Substitutions in a minibinder against a phosphoglycerate mutase-like protein

The target was a phosphoglycerate mutase-like protein from Suessiales, possibly a single domain of it.

Target sequence: MSVAFCVPLGECKVVHFLRHAEAESNAAAHRFSRGSAEYDAAYADVIHFDSVLSATGQAQCERLRSQLAASARYKAVICSPLRRTLQTASQVFDDHSVPWLALEEAREYSQGHNRPCDCRRSKAQQQADFPQVDFSRVPDGEDAFAQTVETEEALDLRCSALLRILWQRPESHLAVVSHTGFLTRLFSKHLSWSGGPEKAAFSNCELRSVMLAFGDVPD

Starting binder sequence: MEKRRKEYPDEGITVDVEVTDKYIRLVLKDEDGMEFYIKVPTDYDGLSEDEIVDAFVKKYLELQEE

In silico complex, binder last:
Amino acid sequence: MSVAFCVPLGECKVVHFLRHAEAESNAAAHRFSRGSAEYDAAYADVIHFDSVLSATGQAQCERLRSQLAASARYKAVICSPLRRTLQTASQVFDDHSVPWLALEEAREYSQGHNRPCDCRRSKAQQQADFPQVDFSRVPDGEDAFAQTVETEEALDLRCSALLRILWQRPESHLAVVSHTGFLTRLFSKHLSWSGGPEKAAFSNCELRSVMLAFGDVPD
Amino acid sequence: MEKRRKEYPDEGITVDVEVTDKYIRLVLKDEDGMEFYIKVPTDYDGLSEDEIVDAFVKKYLELQEE
Repeated sequence: MSVAFCVPLGECKVVHFLRHAEAESNAAAHRFSRGSAEYDAAYADVIHFDSVLSATGQAQCERLRSQLAASARYKAVICSPLRRTLQTASQVFDDHSVPWLALEEAREYSQGHNRPCDCRRSKAQQQADFPQVDFSRVPDGEDAFAQTVETEEALDLRCSALLRILWQRPESHLAVVSHTGFLTRLFSKHLSWSGGPEKAAFSNCELRSVMLAFGDVPD
Repeated sequence: MEKRRKEYPDEGITVDVEVTDKYIRLVLKDEDGMEFYIKVPTDYDGLSEDEIVDAFVKKYLELQEE
């Protein structure tokens, strides 16, 4: 192999995208058929406000952590500020010497108050439970996501905003912990990942590692 | 559409290659069983398919050393 080949890929980063492990809201709803009234009622239950991981979700995190060992390199962790994603990140990734940053840009595709699990506790409560995570970028005050059903255009703007933030960071290896609605949109429209034989939708605690070339590579 | 596998035994890497009319899709598997997904234009910079795969493996290895 000649070293003389110039491949103008621009700067590349490895990003490990992770959907949170099973939450109690997922466990409650997934006992019913998707689209049924019971399924919708389970997700609408206020008991699932900013839901936490189920026992199954905790086991999923343990399994993934064991599988990753030293194989998945990361120099920063970017996380949705919802409890289930913060818990997943904390249980799967254990290097607290790197920056951990909570970003509203990584939140689930918002249904407003229709899904209490997608509504966030106060910034103070999240910071108290996750002291090694930097919440400085999370707004004070009311949870704007709880008050708005997002359009697809708004979701696309958030996907682009997250990618710009990842690009602007100095690290060449990043972990991003988010949700299936957001990640499915990101992969299907913004990363040009149409998926192989696997579906585009993320399973609970599914990690997909991608090499992103910002610049001349088509999306 | 064609699919094949290219092996880099000295590096412990295999790459599954899928070529479409617009894109080459690559799935790199390292020695620890981690999978990495990349996608590039099929006619990127006038390079052959093999040259493109080699360039991306080289870039992957460079990133792993950072």

Every structure and every effect on binding reported here was computed, not measured in an experiment.

Trial 1 made the substitution Leu63→Thr in the binder's helix, which lowered predicted affinity. Leu63 had rested against target Cys12 and Met211, with its backbone hydrogen-bonded to target His173. The variant could not be placed reliably on the target. Threonine is shorter, more polar and less suited to a helix, so it probably served this hydrophobic spot poorly. The starting design remained the running best.

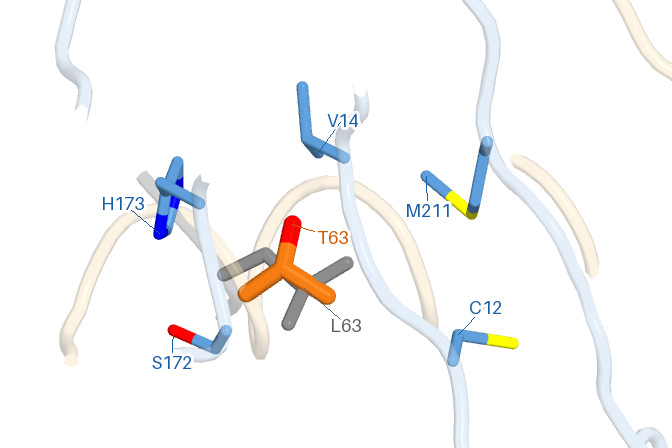
Leu63→Thr near target Cys12, His173 and Met211, with the old side chain gray, the new one orange and target residues blue. Only one of the repeated predictions is pictured each time, with dashes for its possible hydrogen bonds; the text follows the consensus of the predictions, so the two can differ.

Trial 2 combined Tyr23→Phe, Arg25→Tyr and Leu47→Met, and the predicted effect on binding was an improvement. Arg25, on the binder's third strand, had made no lasting contact, whereas Tyr25 lay against target Trp193 and Gly196. Position 23 lost a faint touch with target Pro218, and loop position 47 stayed off the interface. The new aromatic contact was a plausible cause, though it was not tested alone. All three substitutions were carried forward.

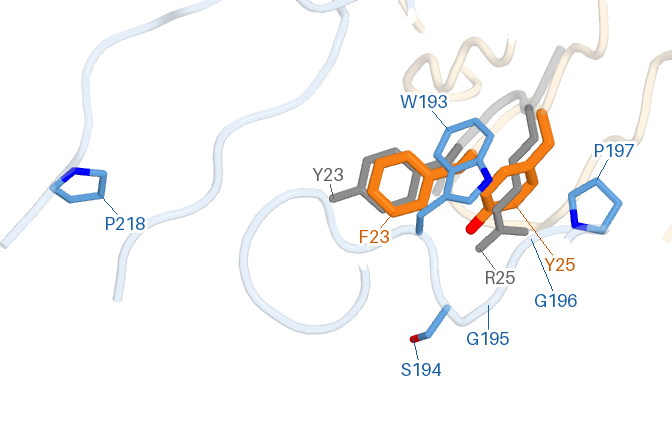
Arg25→Tyr and Tyr23→Phe beside target Trp193, Gly196 and Pro218.

Trial 3 introduced Gln64→Pro, and the binder was expected to bind the target far less readily. Gln64, near the end of the helix, had hydrogen-bonded to target His173 and, through its backbone, to target Arg73. No dependable binding arrangement emerged for the variant. Proline lacks glutamine's side-chain amide and disrupts helices, and either could have mattered. It was dropped.

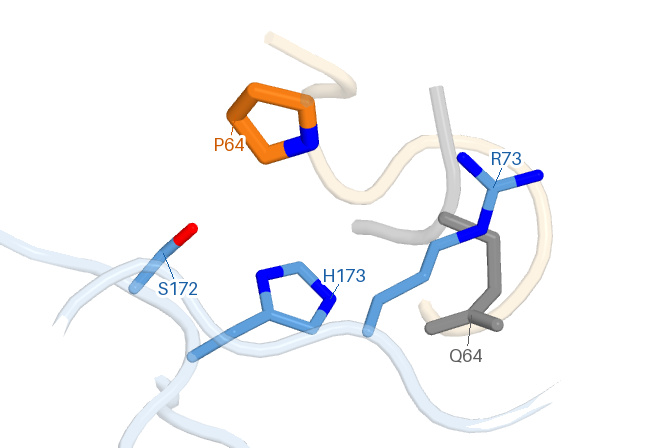
Gln64→Pro laid onto the earlier design's pose, near target Arg73, Ser172 and His173.

Trial 4 examined Phe36→Tyr, Tyr37→Ile and Phe56→Tyr, and modelled binding was essentially unaffected. On the binder's fourth strand, Tyr36 kept phenylalanine's contacts with target Val14, His16 and Ser209. Ile37 still met target Trp193, added Val210, and preserved the backbone hydrogen bonds to Ser209 and Met211 that paired this strand with the target's. In the helix, Tyr56 kept target Val7 but lost Leu9. The running best was unchanged.

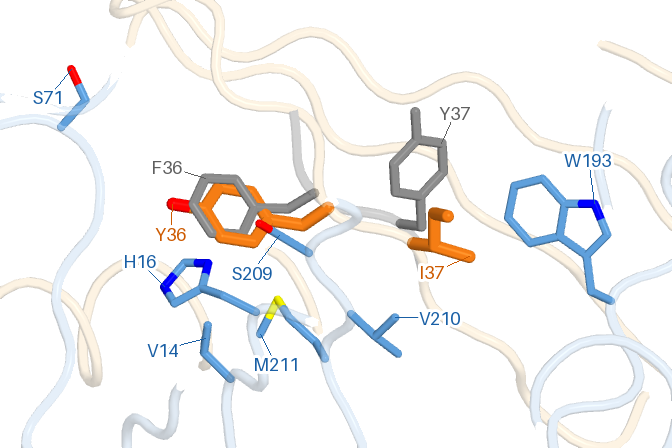
Tyr37→Ile and Phe36→Tyr beside target Val14, His16, Trp193 and Ser209 to Met211.

Trial 5 made Ile38→Val, Leu63→Glu and Gln64→Asp, which sharply lowered predicted affinity. Ile38 had leaned on target Met211, while Leu63 and Gln64 had hydrogen-bonded to target His173. The variant's position on the target was uncertain. Adjacent negative charges may have suited this partly hydrophobic site badly, but their effect could not be separated from shortening residue 38. None was kept.

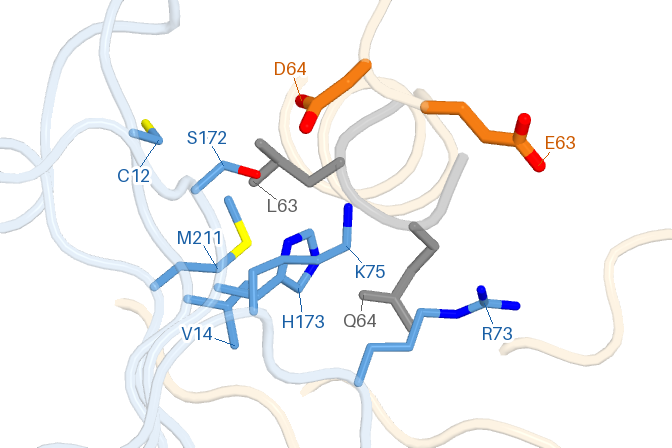
Gln64→Asp and Leu63→Glu laid onto the earlier design's pose, near target Cys12, Arg73, His173 and Met211.

Trial 6 paired Arg4→Tyr with Glu65→Ala, and the computed effect against the running best was an improvement. Position 4, on the first strand, made no lasting target contact before or after, and Ala65 only grazed target Arg73, so direct contacts did not explain the gain. Elsewhere, binder Asp30 gained a hydrogen bond to target Ser71, and binder Leu63 regained contact with target Met211. Alanine may have steadied the end of the helix. Both substitutions joined the running best.

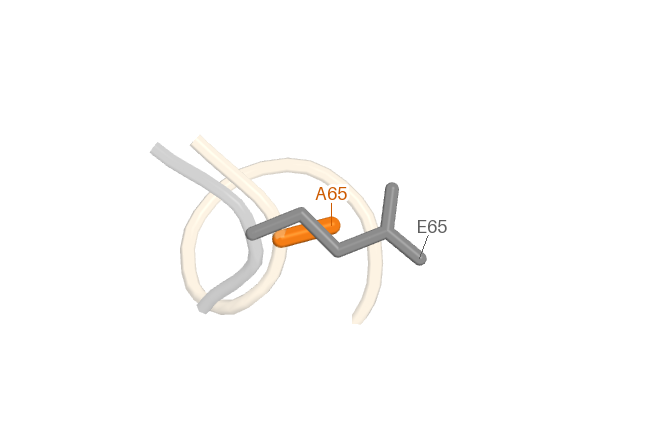
Glu65→Ala, with no target residue close enough to be drawn.

Trial 7 introduced Asp32→Val and Leu63→Gly, and the binder was predicted to bind much less readily. Asp32, in a loop, had touched target Ala69 and hydrogen-bonded to Ser71, while Leu63 had covered target Cys12 and Met211. The variant found no trustworthy placement. Valine cannot form a side-chain hydrogen bond, and glycine offers no hydrophobic cover and loosens helices, so either could have contributed. The pair was discarded.

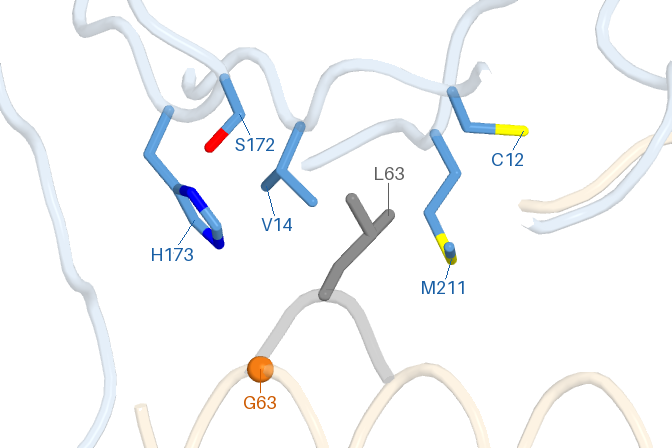
Leu63→Gly near target Cys12, Val14, His173 and Met211.

Trial 8 examined Gln64→Leu alone, and modelled binding was greatly diminished. Leucine kept the backbone hydrogen bond to target Arg73 but lost glutamine's bonds to target His173 and the Ser71 backbone. The binder shifted, and its Asp30 and Asp32 let go of target Ser71. Since leucine is similar in size and comfortable in a helix, the loss pointed to glutamine's amide as the important feature. Gln64 stayed.

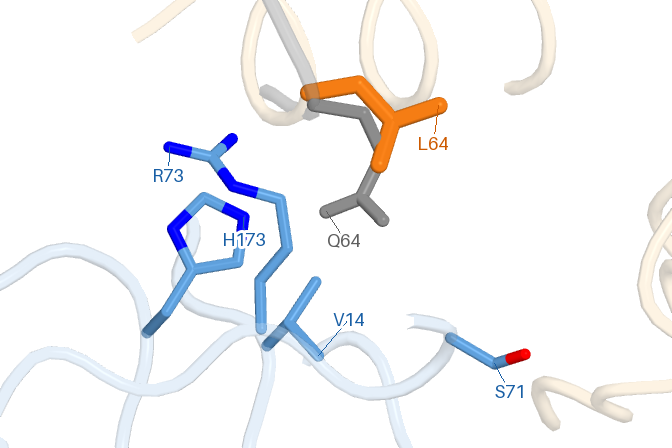
Gln64→Leu among target Val14, Ser71, Arg73 and His173.

Trial 9 made Phe36→Tyr, Ile38→Trp and Gln64→Ser, which lowered predicted affinity by a wide margin. Tyr36 retained target Val14 and Ser209, but the bulky Trp38 only brushed Met211, where isoleucine had sat firmly. Ser64 lost the same hydrogen bonds as Leu64, and the binder again shifted. Serine, though polar, was probably too short to replace glutamine, but the tryptophan may have shared the blame. The running best stood.

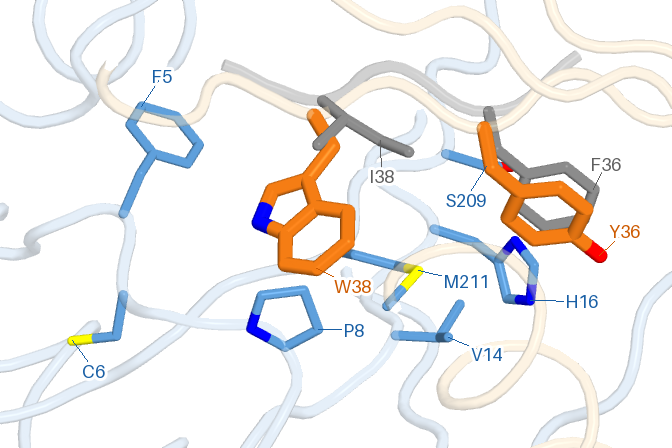
Phe36→Tyr and Ile38→Trp near target Val14, His16, Ser209 and Met211.

Trial 10 tested Met34→Trp, and the predicted effect on binding was a large reduction. Met34, on the fourth strand, had nestled against target Ala69 and Ala72. Tryptophan kept Ala72, lost Ala69 and reached Leu68, Ser71 and Leu207. The broader contact did not explain the decline, though a rigid ring may have fitted this spot less well than flexible methionine. Met34 was retained.

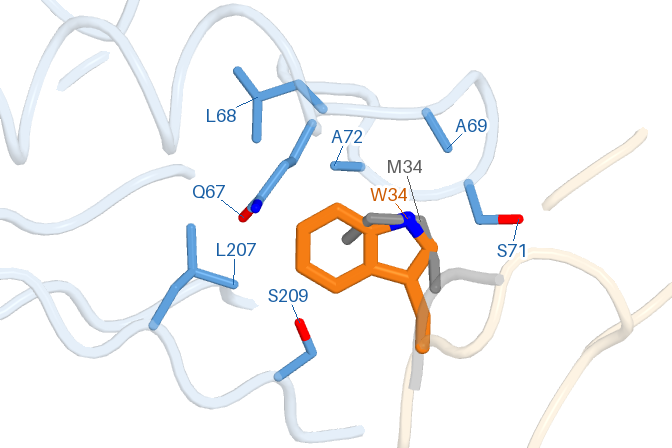
Met34→Trp among target Leu68, Ala69, Ser71, Ala72 and Leu207.

Trial 11 introduced Tyr25→Thr, Tyr37→Arg and Ala65→Trp, and the binder was expected to bind far less readily. Both tyrosines had lain against target Trp193, with Tyr37 also reaching Glu198 and Arg208, while Ala65 had only skimmed target Arg73. How the variant would sit was unclear. Removing both rings from Trp193 and bringing a positive charge toward Arg208 were plausible costs, though no substitution was isolated. The set was dropped.

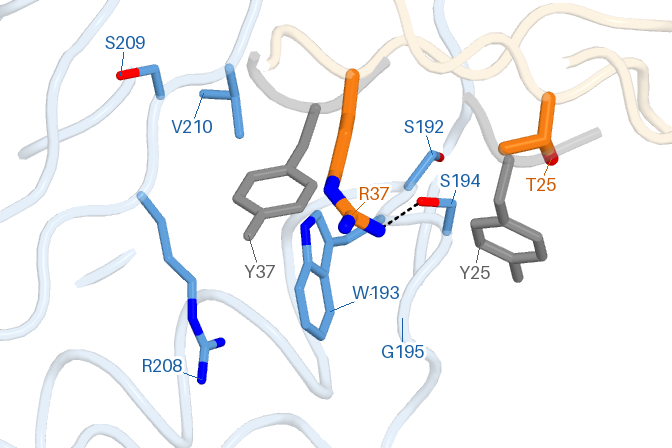
Tyr37→Arg and Tyr25→Thr near target Trp193, Arg208 and Ser209.

Trial 12 examined Phe56→His and Glu66→Pro, and computed binding was about the same. His56 met target Met211 as phenylalanine had. At the binder's C-terminus, Pro66 lost glutamate's hydrogen bonds to target Arg73 and Ser172, but the backbone of binder Ala65 took up a bond to Arg73, which may have compensated. Neither substitution was carried forward.

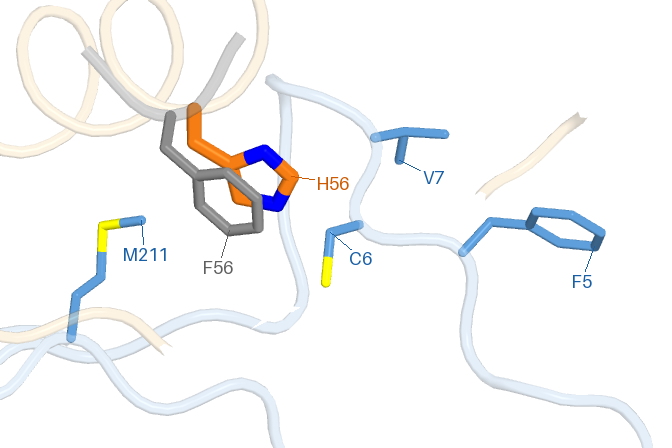
Phe56→His near target Phe5, Cys6, Val7 and Met211.

Trial 13 made Lys39→Ala on the fourth strand, which raised predicted affinity. Lysine had hydrogen-bonded to the backbone of target Leu191 and touched Ser192 and Trp193, whereas alanine touched only Ser192. However, binder Phe23 and Tyr25 now reached target Ser192 too. Removing a long, charged side chain may have let these rings settle closer, outweighing the lost bond. This became the running best.

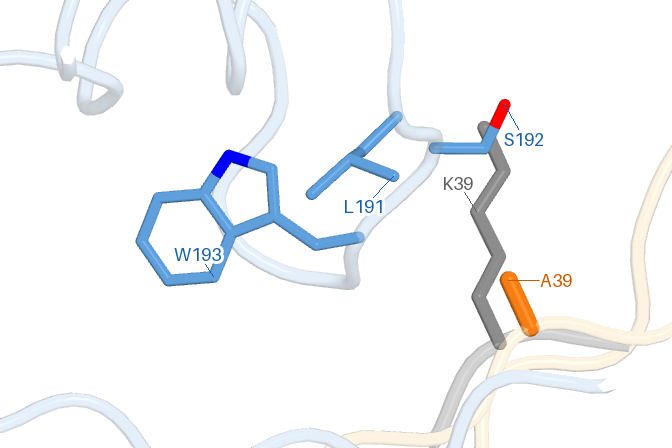
Lys39→Ala beside target Leu191, Ser192 and Trp193.

Trial 14 tested Tyr37→Ile by itself, and the modelled effect against the running best was a reduction. The backbone pairing with target Ser209 and Met211 survived, as did contact with Trp193, but contact with Arg208 was lost. Hydrogen bonds regained at target Ser71 did not offset the change. In trial 4, where isoleucine was part of a neutral set, Tyr37 had not been touching Arg208, so the ring may have had more to contribute by now. Tyr37 was kept.

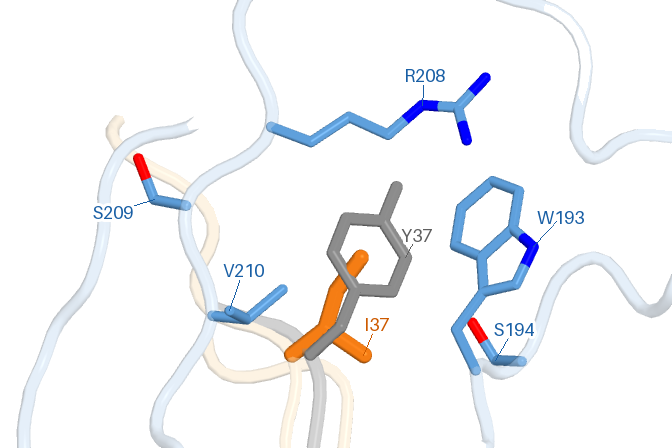
Tyr37→Ile near target Trp193, Arg208, Ser209 and Val210.

Trial 15 introduced Phe23→Gly, Tyr25→Arg and Phe36→Tyr, and the binder was predicted to bind much less readily. Gly23 lost target Ser192, and Arg25 left target Ser192, Trp193 and Ser194 for Gly195, Gly196 and a salt bridge with Glu198. Tyr36 kept its predecessor's contacts. The binder shifted, and its Leu26 formed backbone hydrogen bonds with target Ser194. These new polar links apparently could not replace the rings at 23 and 25, and the variant was set aside.

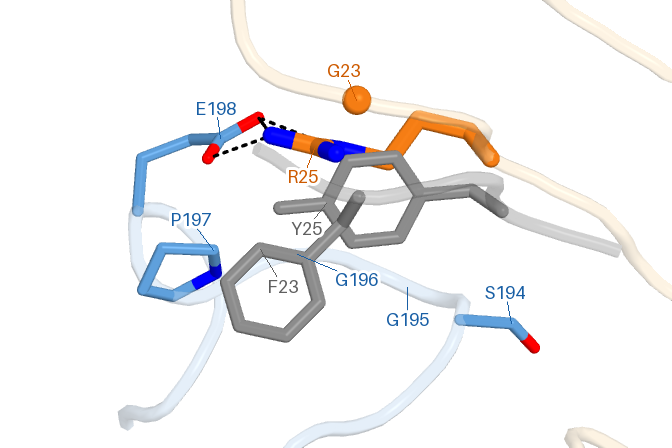
Tyr25→Arg and Phe23→Gly, with the old binder laid onto the new pose, near target Ser194 to Glu198.

Trial 16 examined Tyr60→Phe in the helix, and predicted binding was enhanced. Tyr60 had only grazed target Met211, while Phe60 sat properly against it. Binder Asp30 and Gln64 also recovered hydrogen bonds to target Ser71, although those had returned in trial 14 without an overall gain. Removing the hydroxyl probably suited the ring better to the nonpolar methionine. The substitution was carried forward.

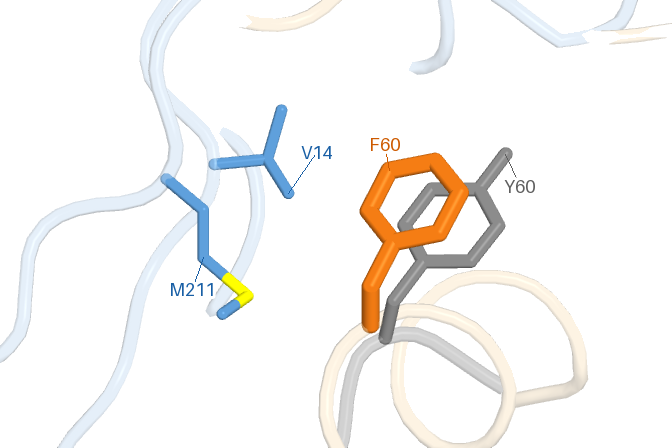
Tyr60→Phe beside target Val14 and Met211.

Trial 17 made Asp30→Ala and Glu35→Leu, which left predicted affinity about unchanged. Ala30 lost aspartate's hydrogen bond to target Ser71, but binder Asp32 gained bonds to Ser71 and the Ala70 backbone, perhaps filling the gap. Position 35 only skimmed target Ser209 with either side chain. Neither substitution was kept.

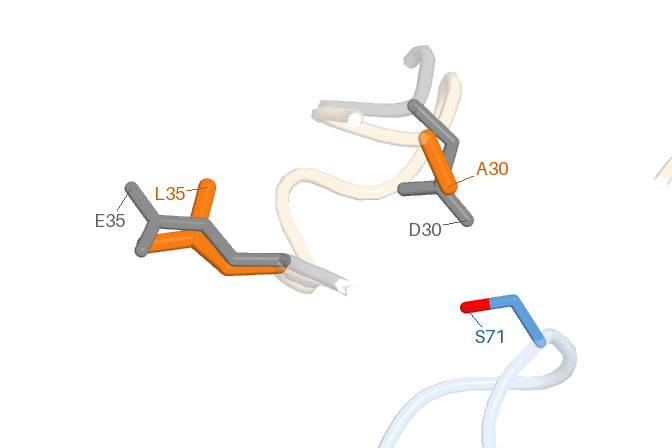
Asp30→Ala and Glu35→Leu near target Ser71.

The best design overall came from trial 16 and carried Arg4→Tyr, Tyr23→Phe, Arg25→Tyr, Lys39→Ala, Leu47→Met, Tyr60→Phe and Glu65→Ala. It was predicted to bind far better than the starting design, with a confidently modelled interface.

Final binder sequence: MEKYRKEYPDEGITVDVEVTDKFIYLVLKDEDGMEFYIAVPTDYDGMSEDEIVDAFVKKFLELQAE

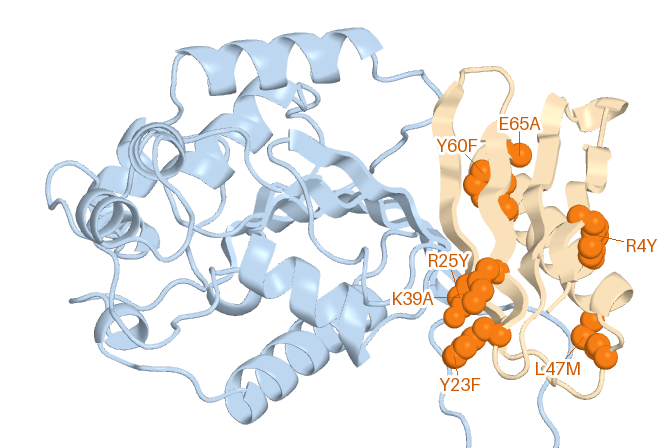
The whole final complex, with the target pale blue, the binder pale orange and the side chains that differ from the start as orange spheres.

The predictions favored a binder that paired its fourth strand with target Ser209 and Met211 through the backbone of residue 37, with Phe36 against target Val14. Around target Met211 they favored hydrophobic side chains: Ile38, Phe56, Phe60 and Leu63, the last also covering target Cys12. Around target Ser192 and Trp193 they favored rings at binder positions 23, 25 and 37, beside a small alanine at 39. The clearest polar requirement was binder Gln64, whose amide reached target His173 and the Ser71 backbone. Binder positions 30, 35, 56 and 66 appeared more forgiving, though each was changed only in combination.

The predictions disfavored replacing Gln64, putting small or polar residues at 63, enlarging Met34 to tryptophan and removing the rings near target Trp193. Added contacts or a new salt bridge did not guarantee better predicted binding, while trimming a side chain at 39 or 60 improved it.